# Reshaping a nanobody loop against a Steinernema autophagy-related protein

An exposed strand edge offers backbone hydrogen bonds, the greasy surface beside it needs covering, and the charged and polar groups around both need partners if they are to give up their water. This site on an autophagy-related protein from Steinernema posed all three problems to one nanobody.

Target: MLGPYPKRAMYKKSFQESRNFADRRVQFQRVQQSNPDKVPVIIERYAGETALPEMDSCQFLVHADTTLSQLIYLVRVRLQLTPSQALMLYVNNAMVSSSTTIRRVQRDFANEDGFVYITYASQSAFG

Starting nanobody: QVQLQESGGGLVQPGGSLRLSCAASGSSIINYNMGWYRQAPGKQREQVATISSGGSIKYADSVKGRFTISRDNAKNTVYLQMNSLKPEDTAVYYCNATRYVGPWLELGSWGQGTQVTVSS

Here is the predicted structure of the unmutated complex.
Amino acid sequence: MLGPYPKRAMYKKSFQESRNFADRRVQFQRVQQSNPDKVPVIIERYAGETALPEMDSCQFLVHADTTLSQLIYLVRVRLQLTPSQALMLYVNNAMVSSSTTIRRVQRDFANEDGFVYITYASQSAFG
Amino acid sequence: QVQLQESGGGLVQPGGSLRLSCAASGSSIINYNMGWYRQAPGKQREQVATISSGGSIKYADSVKGRFTISRDNAKNTVYLQMNSLKPEDTAVYYCNATRYVGPWLELGSWGQGTQVTVSS
Repeated sequence: MLGPYPKRAMYKKSFQESRNFADRRVQFQRVQQSNPDKVPVIIERYAGETALPEMDSCQFLVHADTTLSQLIYLVRVRLQLTPSQALMLYVNNAMVSSSTTIRRVQRDFANEDGFVYITYASQSAFG
Repeated sequence: QVQLQESGGGLVQPGGSLRLSCAASGSSIINYNMGWYRQAPGKQREQVATISSGGSIKYADSVKGRFTISRDNAKNTVYLQMNSLKPEDTAVYYCNATRYVGPWLELGSWGQGTQVTVSS
């Protein structure tokens, strides 16, 4: 039962919460083997975000040479954001230089399951 | 996998017309959703027109009635016919291809862009 003002979308399980480690590891290995020039990335809205919409999918294949600044662009387009709407990306809850390629992000920040986890928000998050 | 090359841009007077082409190679576009986007200096890239693999078309309000997107799967090419051009249409125009691979959405298939300049 939900409380007095339920935020059902805010309680939706994330990709990691809805799948055990073994399944995520198998899924990563399969998608990576089939797509050697791309990086599988999980992109999800920050749980506390109230201004930006949720995307209809969290599972993306991104060309390895894509920079984080280019990825911000792709996410803005998918969310149909206006120029006045801010968008920030966090890798493992931390800001990473926008010039960093997704290949380097995978090398340096991938989860133990193999996936790169990215969170988007309209303002500073994670302190 | 799919590689995109835009062409057909140029300098045109207000009220004029241009036809942009997006030639694809490396893969057939038959199963891709295709789109035209544009970016003016100092602004973010915005959606102009999209055409799904099934032929469903959408336009930005700012170009509706003036621009027409089409695809020719046999020629592996997508077009943007731009009529009644205005100075605010000045931008680099980009073609984009997306599709699902199982549950995964393939991102980042973009061309290099073609410059459209509308000025007197």

Every structure and outcome here was computed, and none was measured.

At the start, the binder's CDR3 loop paired its backbone with target residues Q59 and L61. Binder W104 nestled among the target's V31, P40, I42, Q59, F60, L61 and F115, while the nanobody's framework leaned on the target helix bearing Y73, L74 and V77. All mutated positions below lie in the binder's CDR3, and their contact partners belong to the target.

## L105->F and G108->N

L105 made backbone hydrogen bonds with Q59 and L61 and rested against F60 and R78, while G108 grazed L74. The mutant was predicted to bind far more weakly than the starting design. It could not be placed reliably, leaving no contacts to explain why.

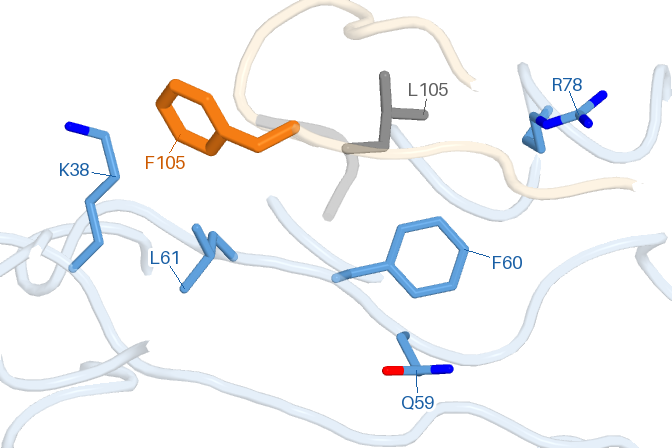
L105->F, with the old side chain in gray, the new one in orange, and target residues including F60 and R78 in blue. The close-ups each come from a single predicted structure, whose polar contacts are dashed; the text follows the consensus of the predictions, so the two can differ.

## L105->M and G108->N

This design replaced the same leucine beside F60 and R78 with methionine, again adding asparagine near L74. With this pair included, the binder was expected to outbind the start by a wide margin, and both mutations were kept. M105 retained leucine's contacts, and N108 only brushed L74. Since the previous design also had N108, methionine clearly fared better than phenylalanine, perhaps because a flexible chain fits more easily. Its advantage over leucine was not isolated.

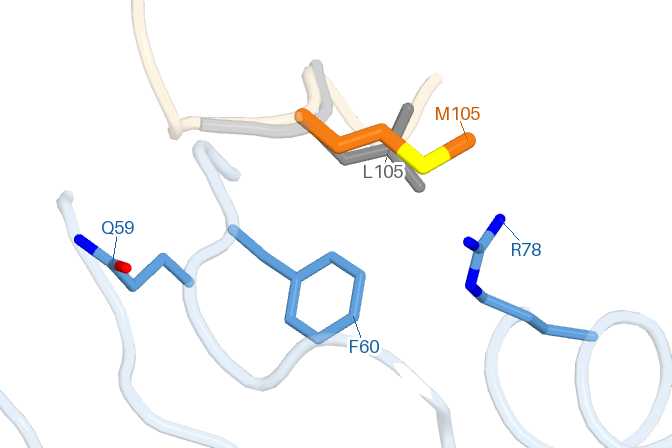
L105->M beside target Q59, F60 and R78.

## P103->G and L107->T

P103 lay against Q59, while L107 touched F60 and V62 and bonded to L61's backbone. Adopting these mutations loosened the predicted hold greatly. G103 made a backbone hydrogen bond to Q59, and T107 kept the L61 bond but touched L74 instead. A floppier loop or reduced hydrophobic cover may have been responsible.

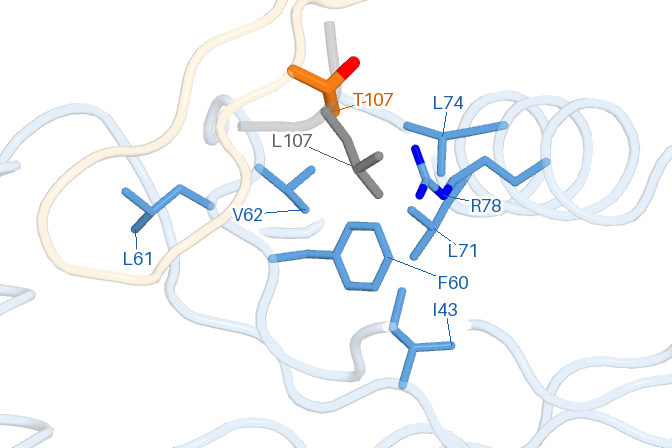
L107->T among target F60, V62 and L74.

## N108->Y and S109->L

Both original residues only skimmed L74. With the larger pair, the modelled grip was far worse. Y108 found no stable partner, L109 reached T66, and framework contacts rearranged, with binder W110 leaving target Y73. The added bulk may have disturbed how the framework sat.

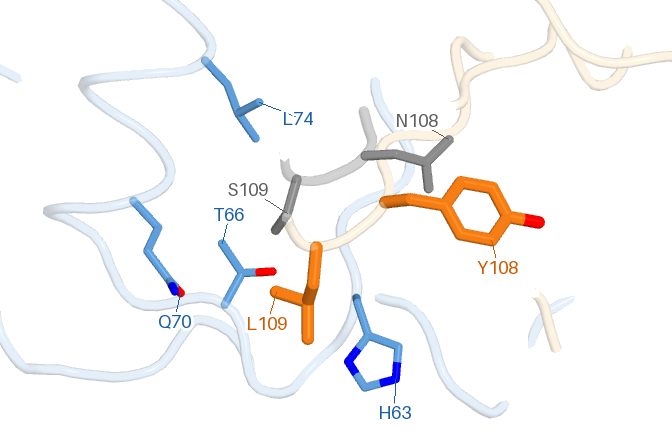
N108->Y and S109->L near target H63, T66 and L74.

## M105->L and L107->F

M105 touched F60 and R78, and L107 touched F60 and V62. In the prediction, this pair appeared to compromise binding severely. L105 kept methionine's contacts, F107 met F60 and L74, and binder R45 lost its hydrogen bond to target Y73. Either losing methionine's flexibility or accommodating the ring could have been costly.

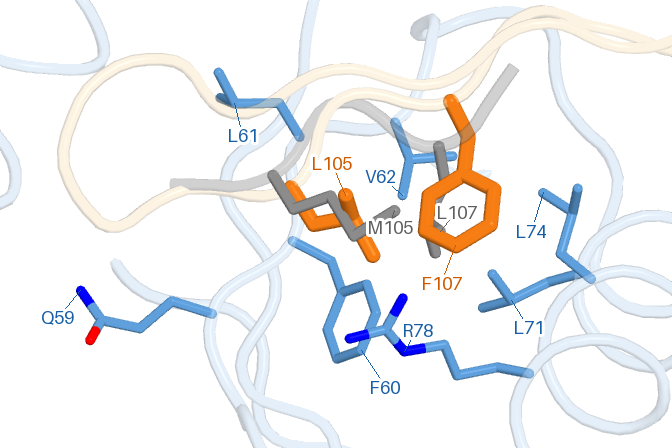
M105->L and L107->F around target F60, L74 and R78.

## P103->F and L107->H

Aromatic rings replaced the proline against Q59 and the leucine against F60 and V62. Computed binding was far weaker than for the best design so far. No dependable arrangement emerged, so a mismatch between polar histidine and that greasy patch is only a guess.

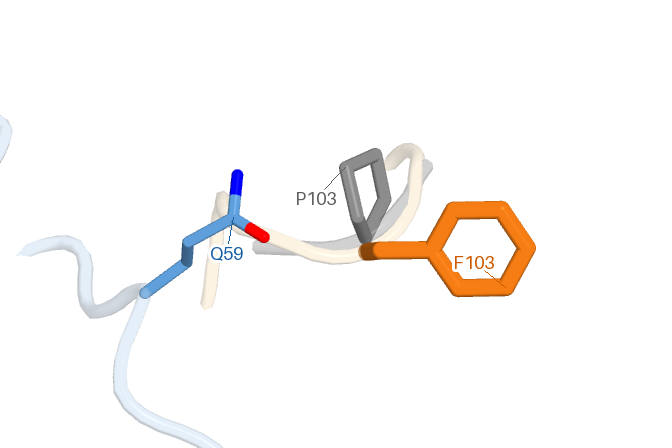
P103->F near target Q59, laid onto the earlier design's pose.

## E106->Y and S109->E

E106 lay along K38 and formed a salt bridge with it, while S109 grazed L74. Carrying both mutations, the binder was expected to fall far short of the best design so far. Its position was uncertain, but removing the acid beside K38 is a plausible cause.

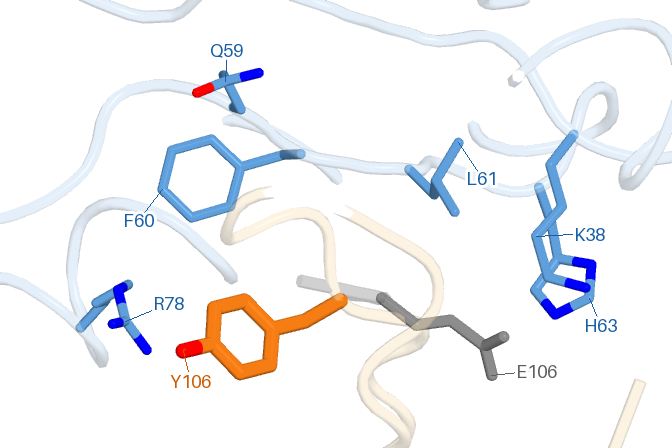
E106->Y near target K38, laid onto the earlier design's pose.

## P103->L and M105->W

P103 contacted Q59, and M105 sat against F60 and R78. Once both were enlarged, the target was predicted to be held much more weakly. W105 preserved methionine's contacts, but L103 hardly reached S57 and Q59. The binder shifted, and its R45 lost target Y73 and V77, suggesting that the bulk was accommodated at the framework's expense.

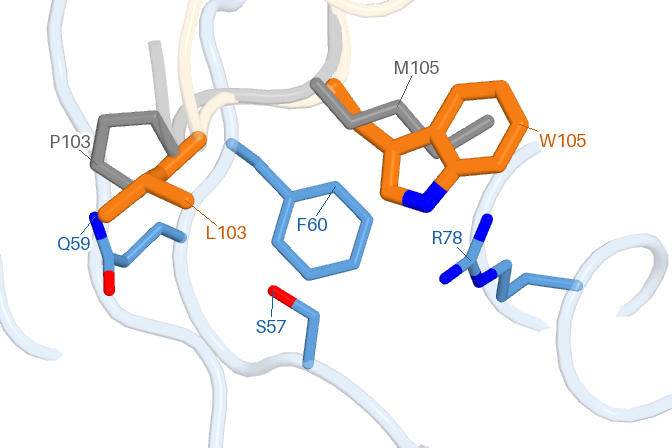
P103->L and M105->W beside target S57, Q59, F60 and R78.

## V101->D and P103->S

V101 rested on L61, and P103 on Q59. With these polar replacements, the modelled grip was better, and both joined M105 and N108 in the best design so far. D101 formed a salt bridge with R30 and a hydrogen bond to N35, while S103 bonded to Q59. Binder R45, R99 and W104 also gained hydrogen bonds, to target Q80, N35 and Q27 respectively. The pair probably suited this polar rim, though neither mutation was tested alone.

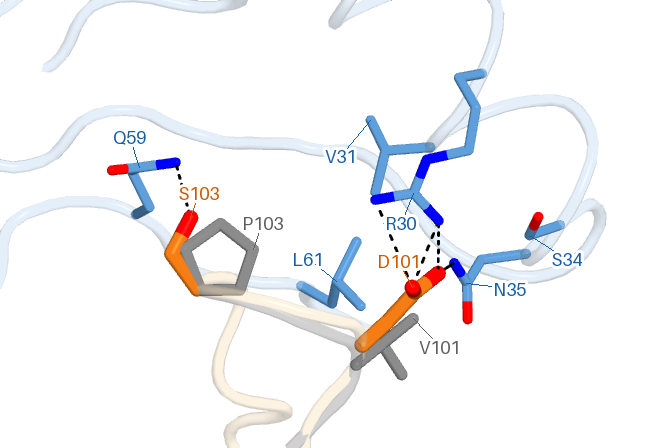
V101->D and P103->S with target R30, N35, Q59 and L61.

## D101->Y and E106->D

D101 engaged R30 and N35, and E106 paired with K38. These mutations appeared to weaken computed binding sharply. Y101 lay against V31 and bonded to S34, giving up the R30 salt bridge. The shorter D106 kept its charge pairing with K38 but no longer lay along it. Either loss could have mattered.

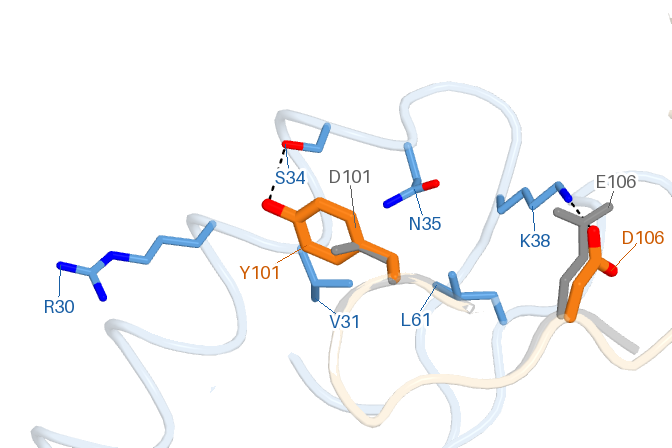
D101->Y and E106->D near target R30, V31, S34 and K38.

## S103->E and S109->V

S103 hydrogen-bonded to Q59, and S109 brushed L74. This binder was predicted to bind far more weakly than the best design so far. E103 bonded to Q27 and, through its backbone, Q59, while V109 skimmed H63 and T66. Binder R45 lost its bond to target Q80, but the contacts do not readily explain so large a drop.

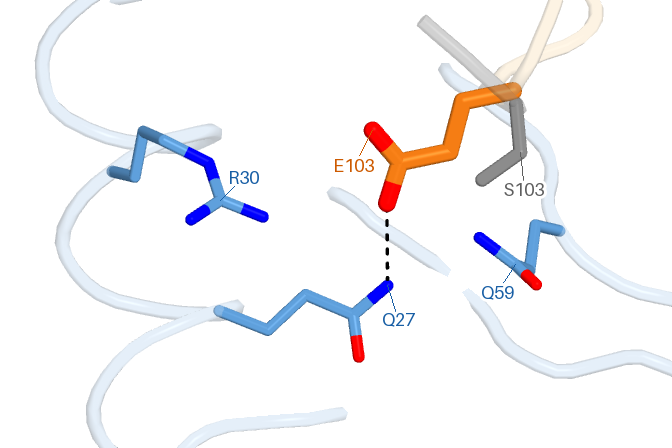
S103->E beside target Q27, R30 and Q59.

## S103->H and L107->A

S103 bonded to Q59, and L107 covered F60 while pairing with L61's backbone. With histidine and alanine included, the binder was expected to trail the best design so far badly. It had no trustworthy placement, though alanine may simply have been too small to cover F60.

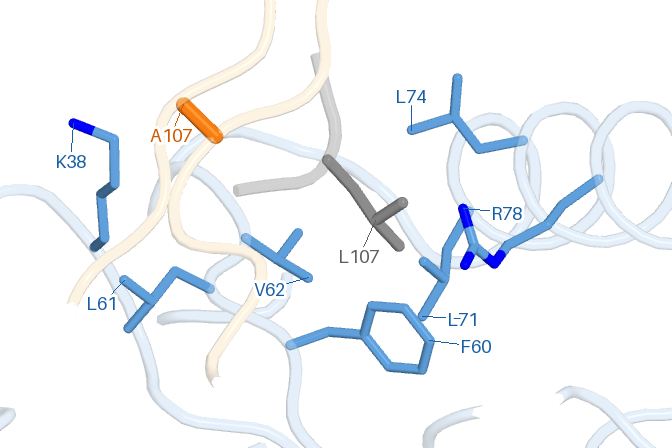
L107->A near target F60, V62 and L74, laid onto the earlier design's pose.

## R99->N and D101->W

R99 bonded to N35 but sat near the like-charged K38, and D101 engaged R30 and N35. Adopting both mutations weakened the predicted hold, though less drastically than the other setbacks. N99 had no lasting contact, while W101 spread across R30, V31, S34 and N35. That broad contact may have partly offset the lost polar bonds.

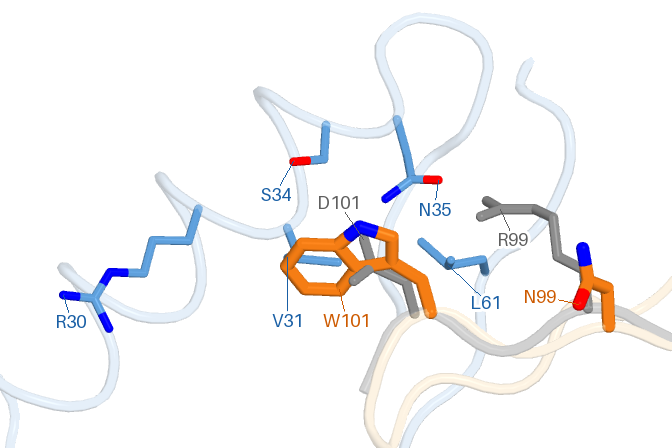
R99->N and D101->W by target R30, V31, S34 and N35.

## R99->S and D101->P

Serine and proline replaced the same two partners of N35, removing the acid facing R30. With them, the modelled grip was far worse. The complex was too uncertain to interpret, although lost polar bonds or a backbone constrained by proline could be to blame.

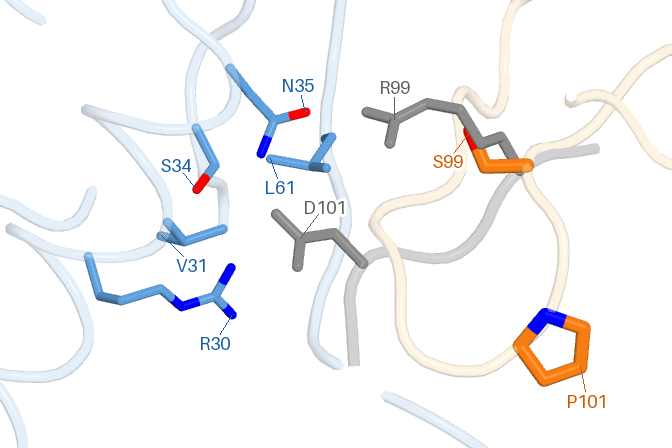
R99->S and D101->P near target R30 and N35, laid onto the earlier design's pose.

## S103->Y and M105->F

S103 bonded to Q59, and M105 touched F60 and R78. The aromatic pair appeared to cut predicted binding steeply. Y103 made a backbone bond to Q59, and F105 kept the strand pairing and F60 but traded R78 for S57. Binder D101 also lost its salt bridge with target R30, suggesting that the rings displaced neighboring parts of the loop.

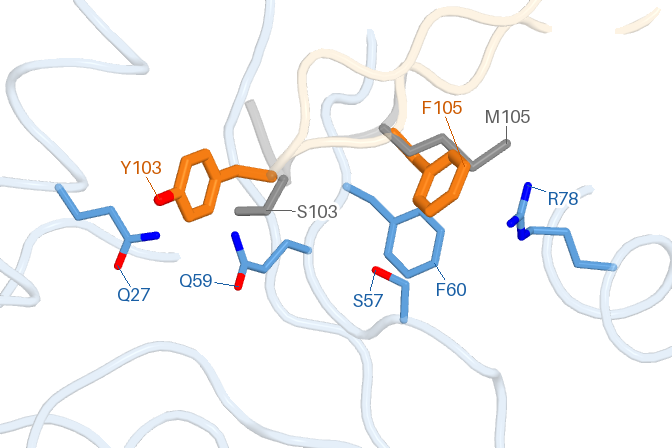
S103->Y and M105->F with target S57, Q59, F60 and R78.

## D101->Y and L107->F

D101 engaged R30 and N35, while L107 touched F60 and bonded to L61's backbone. Computed binding was far weaker than for the best design so far. Y101 again met V31 and S34. F107 reached I43, F60, V62, L71, L74, V75 and R78, but lacked the L61 bond. Wider hydrophobic contact apparently did not repay the polar bonds lost across the interface.

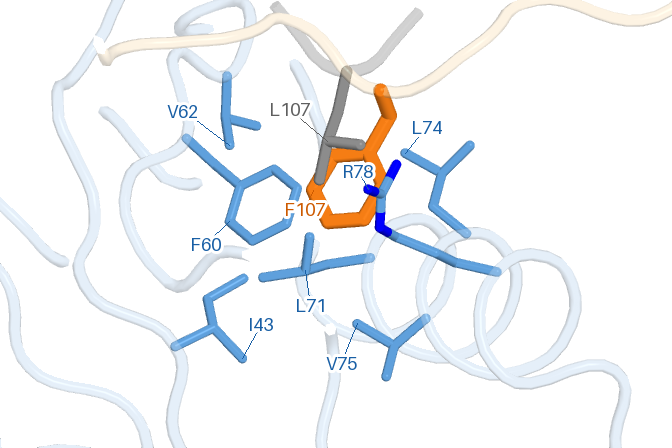
L107->F among target I43, F60, V62, L71 and L74.

## What this target wants from a binder

The best design overall carried V101->D, P103->S, L105->M and G108->N. It had a confidently modelled interface and was predicted to bind far better than the start.

Final nanobody: QVQLQESGGGLVQPGGSLRLSCAASGSSIINYNMGWYRQAPGKQREQVATISSGGSIKYADSVKGRFTISRDNAKNTVYLQMNSLKPEDTAVYYCNATRYDGSWMELNSWGQGTQVTVSS

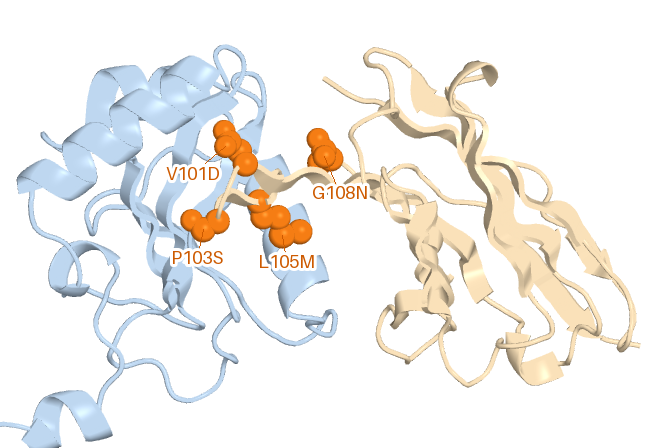
The final complex, with the target in pale blue, the binder in pale orange, and side chains changed from the start as orange spheres.

The predictions favor a CDR3 that pairs its backbone with target Q59 and L61 through binder positions 105 and 107, with medium-sized, nonpolar side chains against target F60: methionine at 105 and leucine at 107. Binder W104 makes the broadest contact, and framework residues R45 and W110 meet target Y73 and V77, though none of these was mutated.

Around that core, they favor polar partners: aspartate at binder 101 for target R30 and N35, a small serine at 103 for target Q59, and glutamate at 106 for target K38. Binder N108 and S109 hardly touch the target, and designs that enlarged them showed no predicted benefit.

They disfavor rings at 105, bulky residues at 103, and smaller, polar or aromatic replacements at 107, as well as trading salt bridges for more hydrophobic contact. Because mutations came in pairs, most of these preferences are inferred from patterns across designs.